Our target is the NIF system FeS cluster assembly NifU N-terminal domain-containing protein from Candidatus Terrybacteria, possibly just one domain of it.

Target sequence: MTLYRSDIIEDARHPKHYGELQDADVVLEAKNPTCGDELKLHVRRDASGAKIEEARFEGRGCMVAMASASRLLERIQGKTLVSVAKITEDDVLEIFAAPLTPGRISCALLPWDALRKLPNGIKRR

Starting nanobody, numbered sequentially along its chain: QVQLVESGGGLVQAGGSLRLSCAASGSISSFFQTGWYRQAPGKQRELVAAILRNGRIEYADSVKGRFTLSRDNAKNTVYLQMNSLKPEDTAVYYCNVVDDDEYWGQGTQVTVSS

Here is the predicted structure of the unmutated complex.
């Protein structure tokens, strides 16, 4: 039985940056067949396409996936795609900041799996 | 933190030329993206020309063949040579530089009279 800290439960129940983003210029998906979790990331970039102006997520998933998405998206608001591309699996697990069983690691990485699909910095016309 | 100094804007007759300069306080060749964007009144800021770290240059379709982006790594300066200027090129032109952070210049006005 895995017990989660209250801050993890709060992030899962009331995730930051939850919902669609109507003016998103990119929508990214990730699915985890092991735990059944699905996420969509909605991203609006600035004029150069190099910086995230706003990112939101929607989906259904376990507490770990929702809390991880809440924390990761909070960290990437206003960041360049260059800096976001440097985020590693270990960074995501450190952002989550709680022990995970091996079976839960894929849930924690789900938002990162979606985020890695962001295109190059320059918007093509 | 990178500082950007833009220069070279002004008023020019249609068919004329201007050269914009943007001097950066950091090494321009190390940036992932360097370029020029423009914004006309009531419009969104749009790409004019940009160079990626791998050397690839992208131009907006509306300026291809007329504008040339170049850089001088010794001076950490990027240039936009604008030839055959048209009234629709009238806008504020912004220098853009991207590394871990994104930097914009203050803008320089280009006005092309008919």
């Amino acid at each position: 039985m895995t017990l989660y800290r209250s801050d993890i439960i709060e992030d899962a129940r009331h995730p930051k940056h939850y919902g669609e983003l109507q003016d998103a210029d990119v929508v990214l998906e990730a699915k985890n067949p092991t735990c059944g979790d699905e996420l969509k990331l909605h991203v609006r970039r600035d004029a150069s396409g190099a910086k995230i102006e706003e990112a939101r997520f929607e989906g259904r998933g376990c507490m770990v996936a929702m809390a991880s998405a809440s924390r990761l998206l909070e960290r990437i608001q206003g960041k360049t795609l260059v800096s976001v591309a440097k985020i590693t699996e270990d960074d995501v697990l450190e952002i989550f900041a709680a022990p995970l069983t091996p079976g839960r690691i894929s849930c924690a990485l789900l938002p990162w799996d979606a985020l890695r699909k962001l295109p190059n910095g320059i918007k093509r016309r | 933190q990178v500082q950007l100094v833009e220069s070279g804007g002004g008023l020019v007759q249609a068919g004329g030329s201007l050269r914009l300069s943007c001097a950066a306080s950091g090494s321009i060749s190390s940036f992932f993206q360097t370029g020029w964007y423009r914004q006309a009144p009531g419009k969104q800021r749009e790409l004019v020309a940009a160079i990626l770290r791998n050397g690839r240059i992208e131009y907006a379709d509306s300026v291809k063949g007329r504008f040339t982006l170049s850089r001088d790594n010794a001076k950490n300066t990027v240039y936009l040579q604008m030839n055959s200027l048209k009234p629709e090129d009238t806008a504020v032109y912004y220098c853009n530089v991207v590394d871990d952070d994104e930097y914009w210049g203050q803008g320089t006005q280009v006005t092309v009279s008919s």

Every structure and binding effect here is computed rather than measured, and may be mistaken.

## Step 1: positions 32 and 101

We begin with p.Phe32Leu in the nanobody's CDR1 loop and p.Asp101Ile in CDR3. This binder should bind far less avidly than the starting design, which remains our reference, the best so far. Phe32 rests against the target's Val82, while Asp101 only grazes its Thr80. The variant has no reliable placement on the target, so we cannot read new contacts or tell which replacement is responsible.

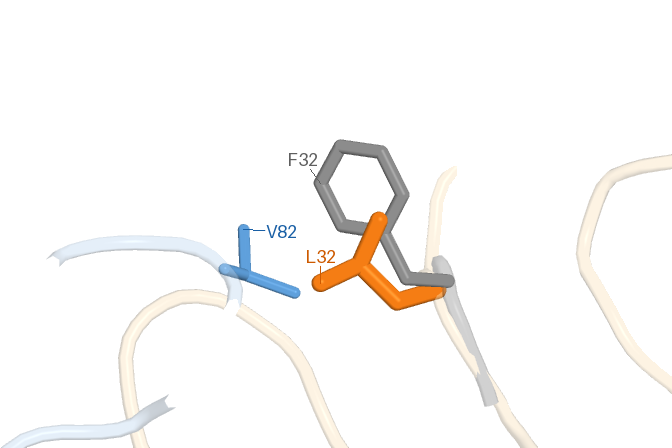
Here p.Phe32Leu is laid onto the reference pose, with the old side chain gray, the new one orange and the target's Val82 blue. Throughout, dashed lines are the polar contacts of just the one model drawn; a bond that most other predictions lack is treated as absent in the text.

## Step 2: position 99

We set p.Asp99Thr, in CDR3, against the reference, and its predicted binding is far inferior. Asp99 only brushes the target's Thr80 and Val82, yet threonine leaves no convincing complex. Such light contacts don't explain the loss, though aspartate may help shape the loop. We keep it.

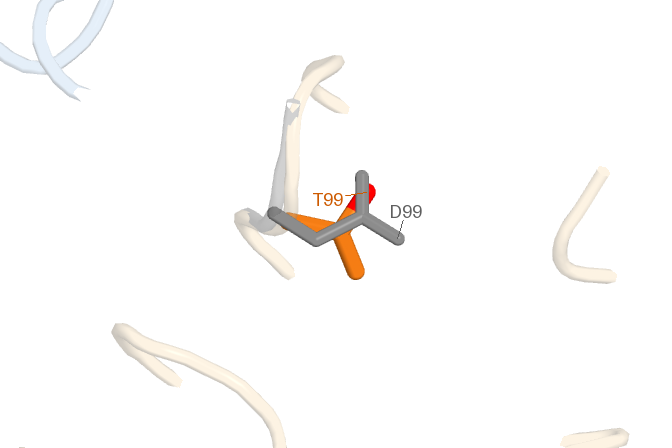
A close-up shows p.Asp99Thr, with no target residue near enough to draw.

## Step 3: position 96

Against the reference, p.Asn96Gln loses heavily on predicted affinity. Asn96, at the base of CDR3, hardly reaches the target's Ser48. Glutamine offers the same amide one carbon farther out, but no dependable pose emerges. Space may be tight here, so asparagine stays.

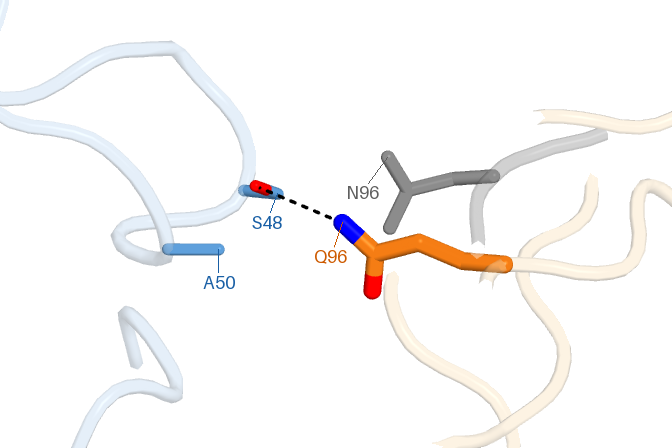
We see p.Asn96Gln with the target's Ser48 and Ala50.

## Step 4: position 101

The binder with p.Asp101Thr should bind much less avidly than the reference, and we drop it. Aspartate's faint contact with the target's Thr80 gives way to an uncertain pose. Changing this residue alone is thus enough for a large loss, so step 1 tells us little about leucine at position 32.

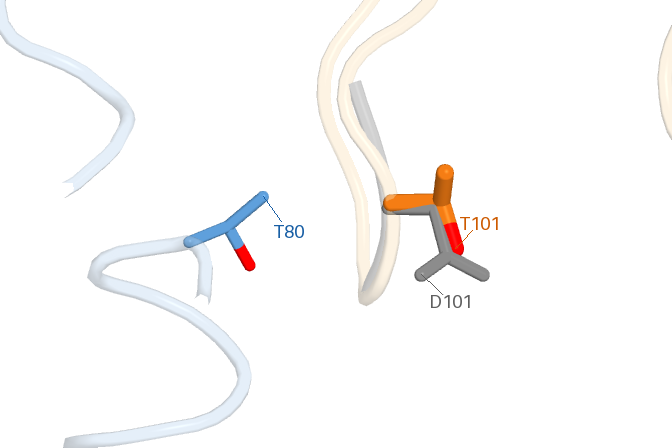
This view shows p.Asp101Thr beside the target's Thr80.

## Step 5: position 58

Now compare p.Glu58Arg, in CDR2, with the reference: its computed binding is far inferior. Glu58 lies against the target's Ile122 and forms a salt bridge, a pairing of opposite charges, with its Arg124. Arginine would remove that attraction and put two positive charges together, which plausibly explains why no stable placement appears. Glutamate stays.

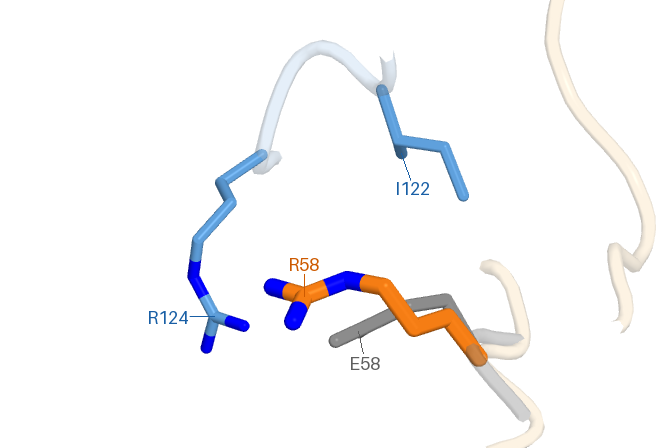
Laid onto the reference pose, p.Glu58Arg appears with the target's Ile122 and Arg124.

## Step 6: position 52

Against the reference, p.Leu52Ala in CDR2 wins on predicted affinity. Leucine packs against the target's Ile122, whereas alanine only just reaches it. But look elsewhere: the binder's Phe32 now contacts the target's Gly121, and its Gln33 gains a hydrogen bond to the backbone of Ile122. Removing bulk seems to let CDR1 settle closer, so giving up some contact can pay. This variant becomes the reference.

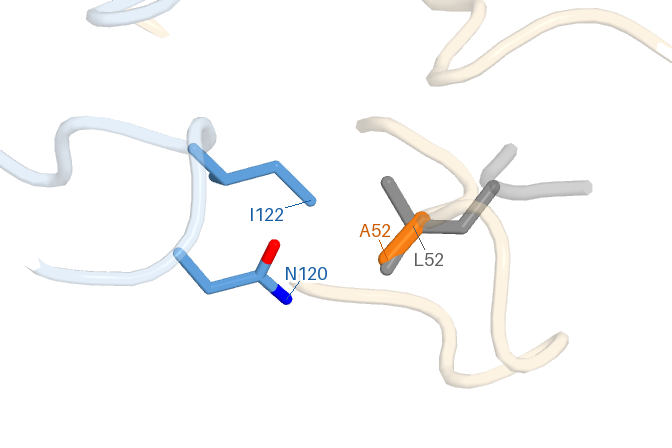
We see p.Leu52Ala with the target's Asn120 and Ile122.

## Step 7: positions 32 and 98

The binder with p.Phe32Gln and p.Val98Trp should bind far less avidly than the reference. Phe32 meets the target's Val82 and Gly121, and Val98, in CDR3, sits against the target's Ala50. The variant cannot be placed with confidence. Tryptophan may be too large for valine's space, but the two effects are inseparable, and we keep neither replacement.

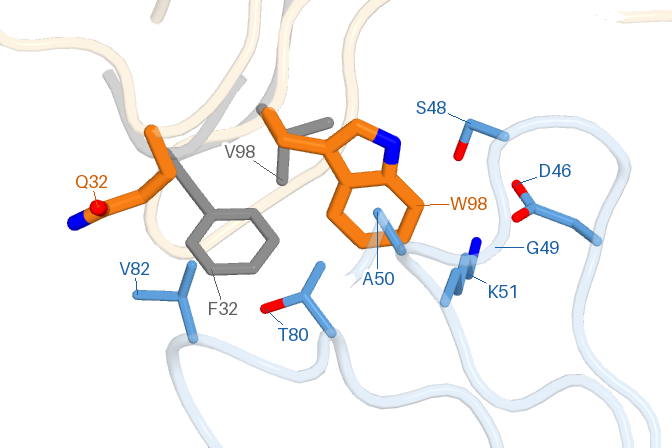
On the reference pose, p.Phe32Gln and p.Val98Trp appear with target residues including Ser48, Ala50 and Val82.

## Step 8: positions 33 and 101

We set p.Gln33Leu with p.Asp101Tyr against the reference, and predicted binding is greatly inferior, so both go. Gln33 hydrogen-bonds to the target's backbone at Ser48 and Ile122, and nestles against Gly121 and Ile122. Leucine's side chain cannot form hydrogen bonds. Still, losing Asp101 from beside the target's Thr80 could by itself account for the unresolved pose.

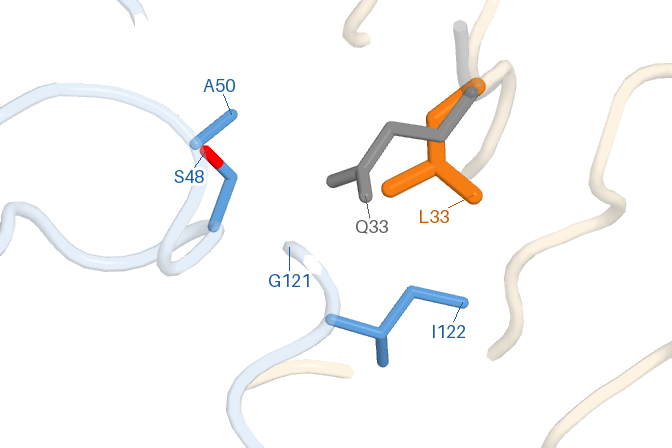
Overlaid on the reference pose, p.Gln33Leu is shown with the target's Ser48, Ala50, Gly121 and Ile122.

## Step 9: position 58

Against the reference, p.Glu58Thr loses badly on computed affinity and is discarded. Short, neutral threonine cannot reproduce glutamate's salt bridge to the target's Arg124, may fall short of Ile122, and yields no trustworthy pose. Together with step 5, this suggests that avoiding repulsion is not enough and that the attraction itself matters.

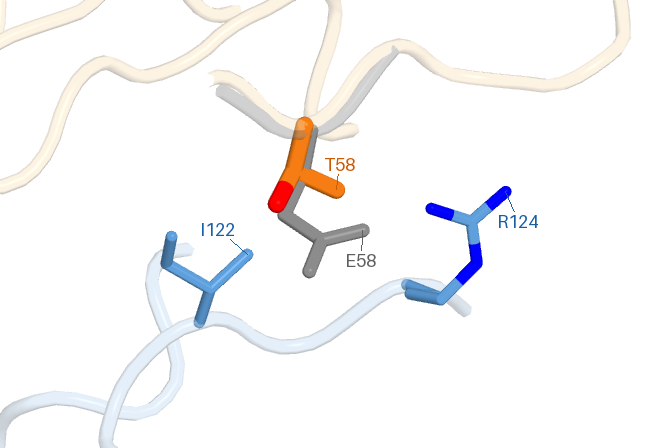
Placed on the reference pose, p.Glu58Thr appears with the target's Ile122 and Arg124.

## Step 10: position 101

The binder with p.Asp101Lys should bind far less avidly than the reference. Reversing the charge beside the target's Thr80 leaves no credible complex, just as neutral threonine does. Aspartate's slight contact cannot explain either result, so perhaps its job is to organize CDR3. We retain it.

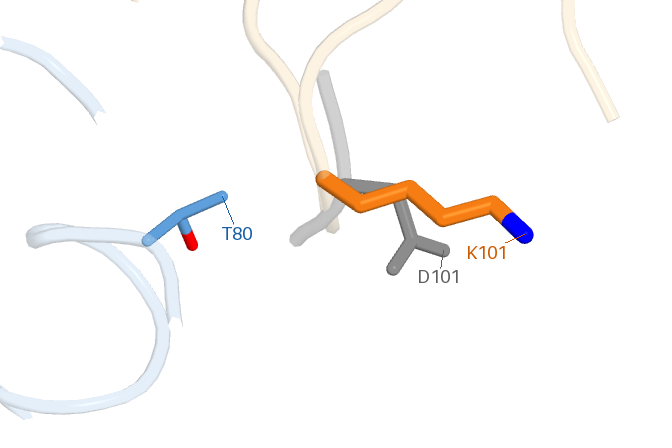
The reference pose carries p.Asp101Lys, with the target's Thr80 drawn.

## Step 11: positions 56 and 101

Set against the reference, p.Arg56Tyr with p.Asp101Thr shows far inferior predicted binding, and neither is kept. Arg56, in CDR2, has no consistent target contact, Asp101 skims the target's Thr80, and the variant finds no firm pose. Threonine is already costly alone, so we learn only that tyrosine does not rescue it.

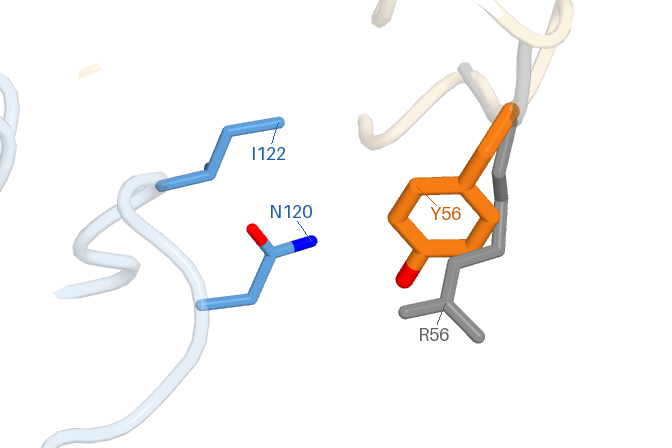
Here p.Arg56Tyr is laid onto the reference pose with the target's Asn120 and Ile122.

## Step 12: positions 58 and 100

Against the reference, p.Glu58Phe with p.Asp100Gln loses by a wide margin on predicted affinity. In the reference, Glu58 pairs with the target's Arg124, while Asp100, in CDR3, pairs with its Lys86 and makes a backbone hydrogen bond to its Thr80. Both charges vanish, and the nanobody docks differently. Phe58 lands on the target's Asp25, Arg45, Asp46, Ser48 and Gly49, and Gln100 grazes its Lys117. These new contacts apparently cannot make up for the lost charge pairs, and the reference stands.

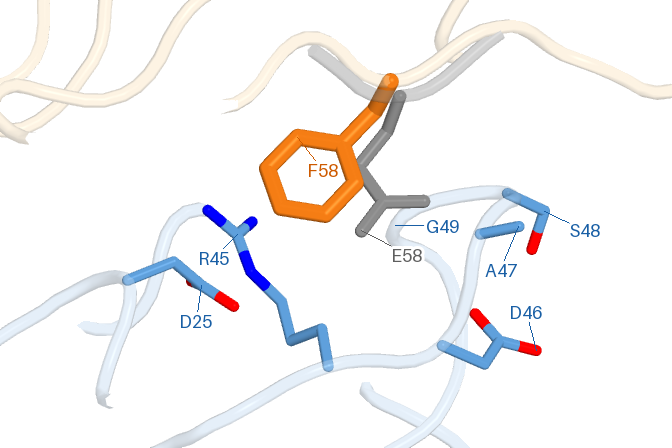
With the old binder laid onto the new pose, p.Glu58Phe appears among target residues including Asp25, Arg45, Asp46 and Ser48.

## Step 13: positions 32 and 101

The binder with p.Phe32Arg and p.Asp101Gly should bind much less avidly than the reference, so we leave both behind. With no reliable pose, we cannot follow what becomes of Phe32's packing on the target's Val82 and Gly121. Arginine might be repelled by the target's nearby Lys86, and glycine might loosen CDR3, but losing Asp101 could be sufficient.

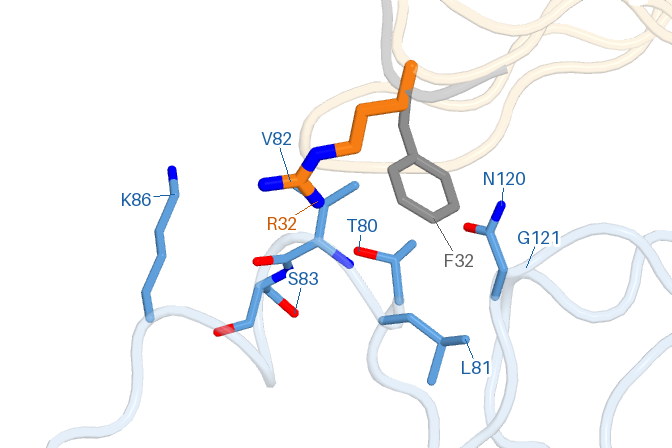
On the reference pose, p.Phe32Arg is drawn with target residues including Val82, Lys86 and Gly121.

## Step 14: positions 54 and 59

We compare p.Asn54Tyr plus p.Tyr59Ile with the reference, and computed binding is far inferior. Neither original CDR2 residue touches the target consistently, yet the variant has no clear placement. The contacts offer no explanation, although a change in loop shape is possible. We discard the pair.

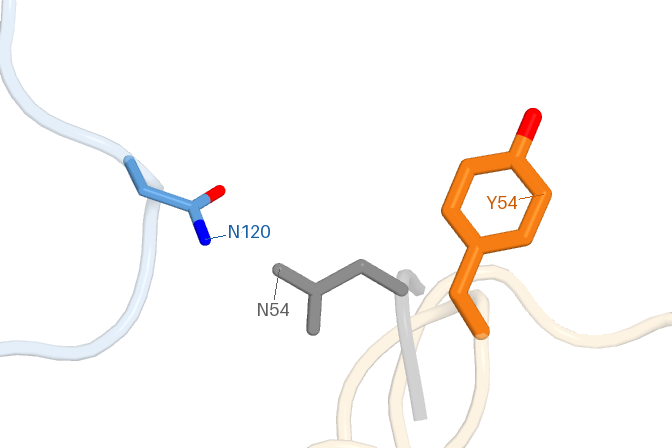
Overlaid on the reference pose, p.Asn54Tyr is shown with the target's Asn120.

## Step 15: positions 96 and 100

Against the reference, p.Asn96Tyr with p.Asp100Ser loses heavily on predicted affinity and is set aside. Tyrosine adds bulk near the target's Ser48, where even glutamine is costly, and serine cannot replace Asp100's salt bridge to the target's Lys86. Either could explain the lack of a dependable pose.

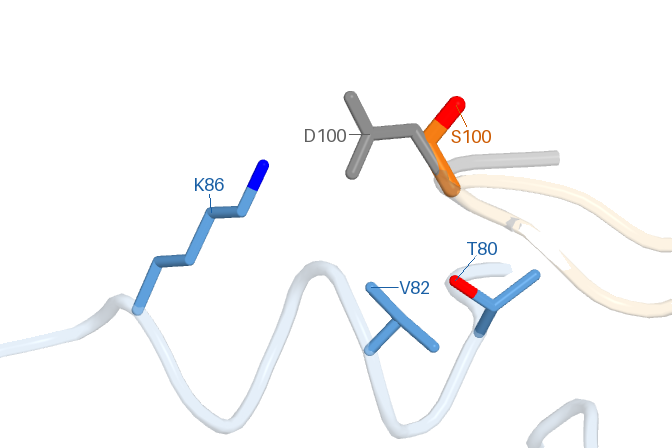
Laid onto the reference pose, p.Asp100Ser appears with the target's Thr80, Val82 and Lys86.

## Step 16: positions 32 and 100

The binder with p.Phe32Glu and p.Asp100Glu should bind more avidly than the reference. Glu100 preserves the backbone hydrogen bond to the target's Thr80 and the salt bridge to its Lys86, and now also packs against that lysine, probably thanks to its extra carbon. Glu32 still rests on the target's Val82, so an aromatic ring is not essential there. It gives up the target's Gly121, and the binder's Gln33 loses its hydrogen bond to the target's Ile122. Neither replacement can take sole credit, and both enter the new reference.

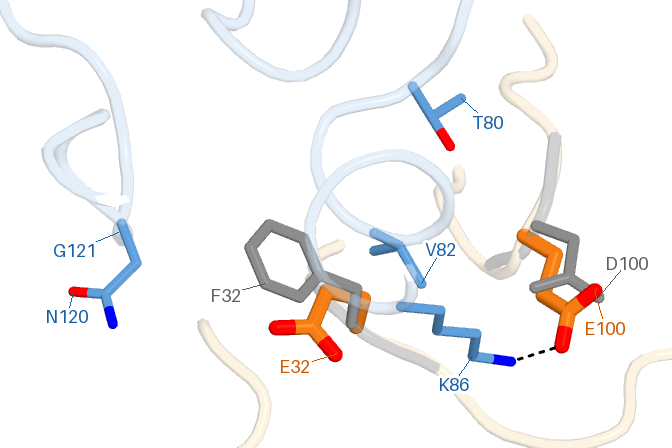
We see p.Asp100Glu and p.Phe32Glu with the target's Thr80, Val82, Lys86, Asn120 and Gly121.

## Step 17: position 102

Set against the reference, p.Glu102Arg in CDR3 gives far inferior predicted binding. Glu102 sits near the target's like-charged Asp46, so a reversal looks attractive. But it also hydrogen-bonds to the target's Ser48 and lies against its positive Lys51. Arginine yields no convincing pose, suggesting that these partners outweigh the repulsion. Glutamate stays.

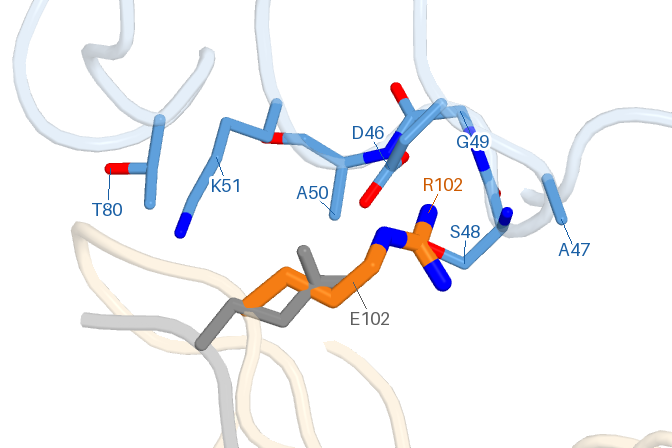
On the reference pose, p.Glu102Arg appears with target residues including Asp46, Ser48 and Lys51.

## Step 18: positions 101 and 102

Against the reference, p.Asp101His with p.Glu102Tyr loses badly on computed affinity, and we keep neither. Rings replace neighboring acids, one beside the target's Thr80 and one engaging its Ser48 and Lys51, and the pose becomes uncertain. Each position has proved sensitive alone, so either may be responsible.

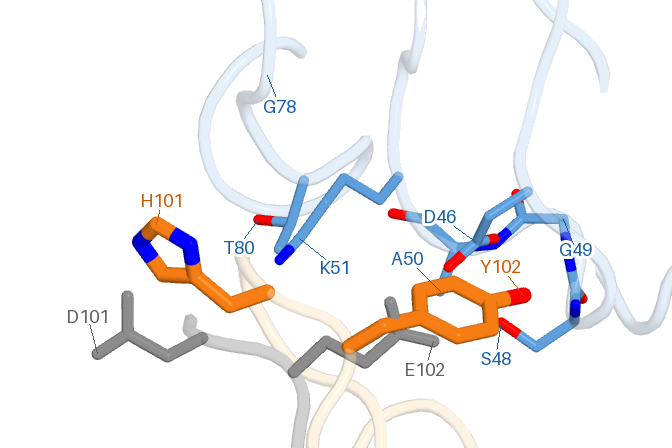
Placed on the reference pose, p.Glu102Tyr and p.Asp101His are shown with target residues including Ser48, Lys51 and Thr80.

## Step 19: positions 52 and 101

The binder with p.Ala52Phe and p.Asp101Gln should bind far less avidly than the reference, which stands. Ala52 now packs on the target's Ile122, while Asp101 still only grazes its Thr80. The variant has no reliable placement. Crowding by phenylalanine would fit step 6, but the simultaneous loss of Asp101 prevents a firm conclusion.

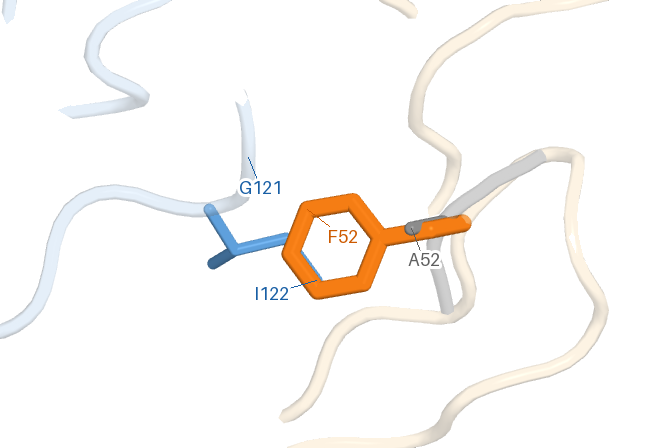
Here p.Ala52Phe is laid onto the reference pose with the target's Gly121 and Ile122.

## What this target wants

Our best design carries p.Phe32Glu, p.Leu52Ala and p.Asp100Glu. It is predicted to bind far better than the start, with moderate confidence in the modelled interface.

Its sequence: QVQLVESGGGLVQAGGSLRLSCAASGSISSFEQTGWYRQAPGKQRELVAAIARNGRIEYADSVKGRFTLSRDNAKNTVYLQMNSLKPEDTAVYYCNVVDEDEYWGQGTQVTVSS

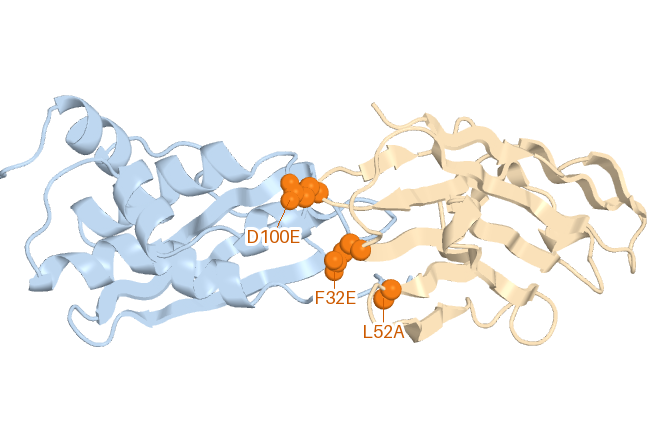
The whole complex shows the target in pale blue, the binder in pale orange and the side chains that differ from the start as orange spheres.

The predictions favor acidic side chains facing the target's positive charges: Glu58 paired with Arg124, Glu100 paired with Lys86, and Glu102 against Lys51 while hydrogen-bonding to Ser48. At binder position 32, glutamate is favored against the target's Val82, though tested only together with Glu100.

Around the target's Ile122, they favor a small residue at binder position 52, with the binder's Gln33, Leu47, Ala50 and Glu58 completing the packing. Gln33 also offers its amide to the target's Ser48 backbone, and Val98 fits against the target's Ala50. The framework contributes too, although it goes untested: the binder's Tyr37, Arg45 and Trp104 cover the target's Ala47 and Ser48, and its Gln44 hydrogen-bonds to the target's Arg125.

They disfavor removing the negative charge at binder positions 58, 100 or 102, with the clearest evidence at 58 and 102, and adding bulk at 52 or 96. They also favor leaving Asp99 and Asp101 alone, because even residues that hardly meet this target can be costly to replace.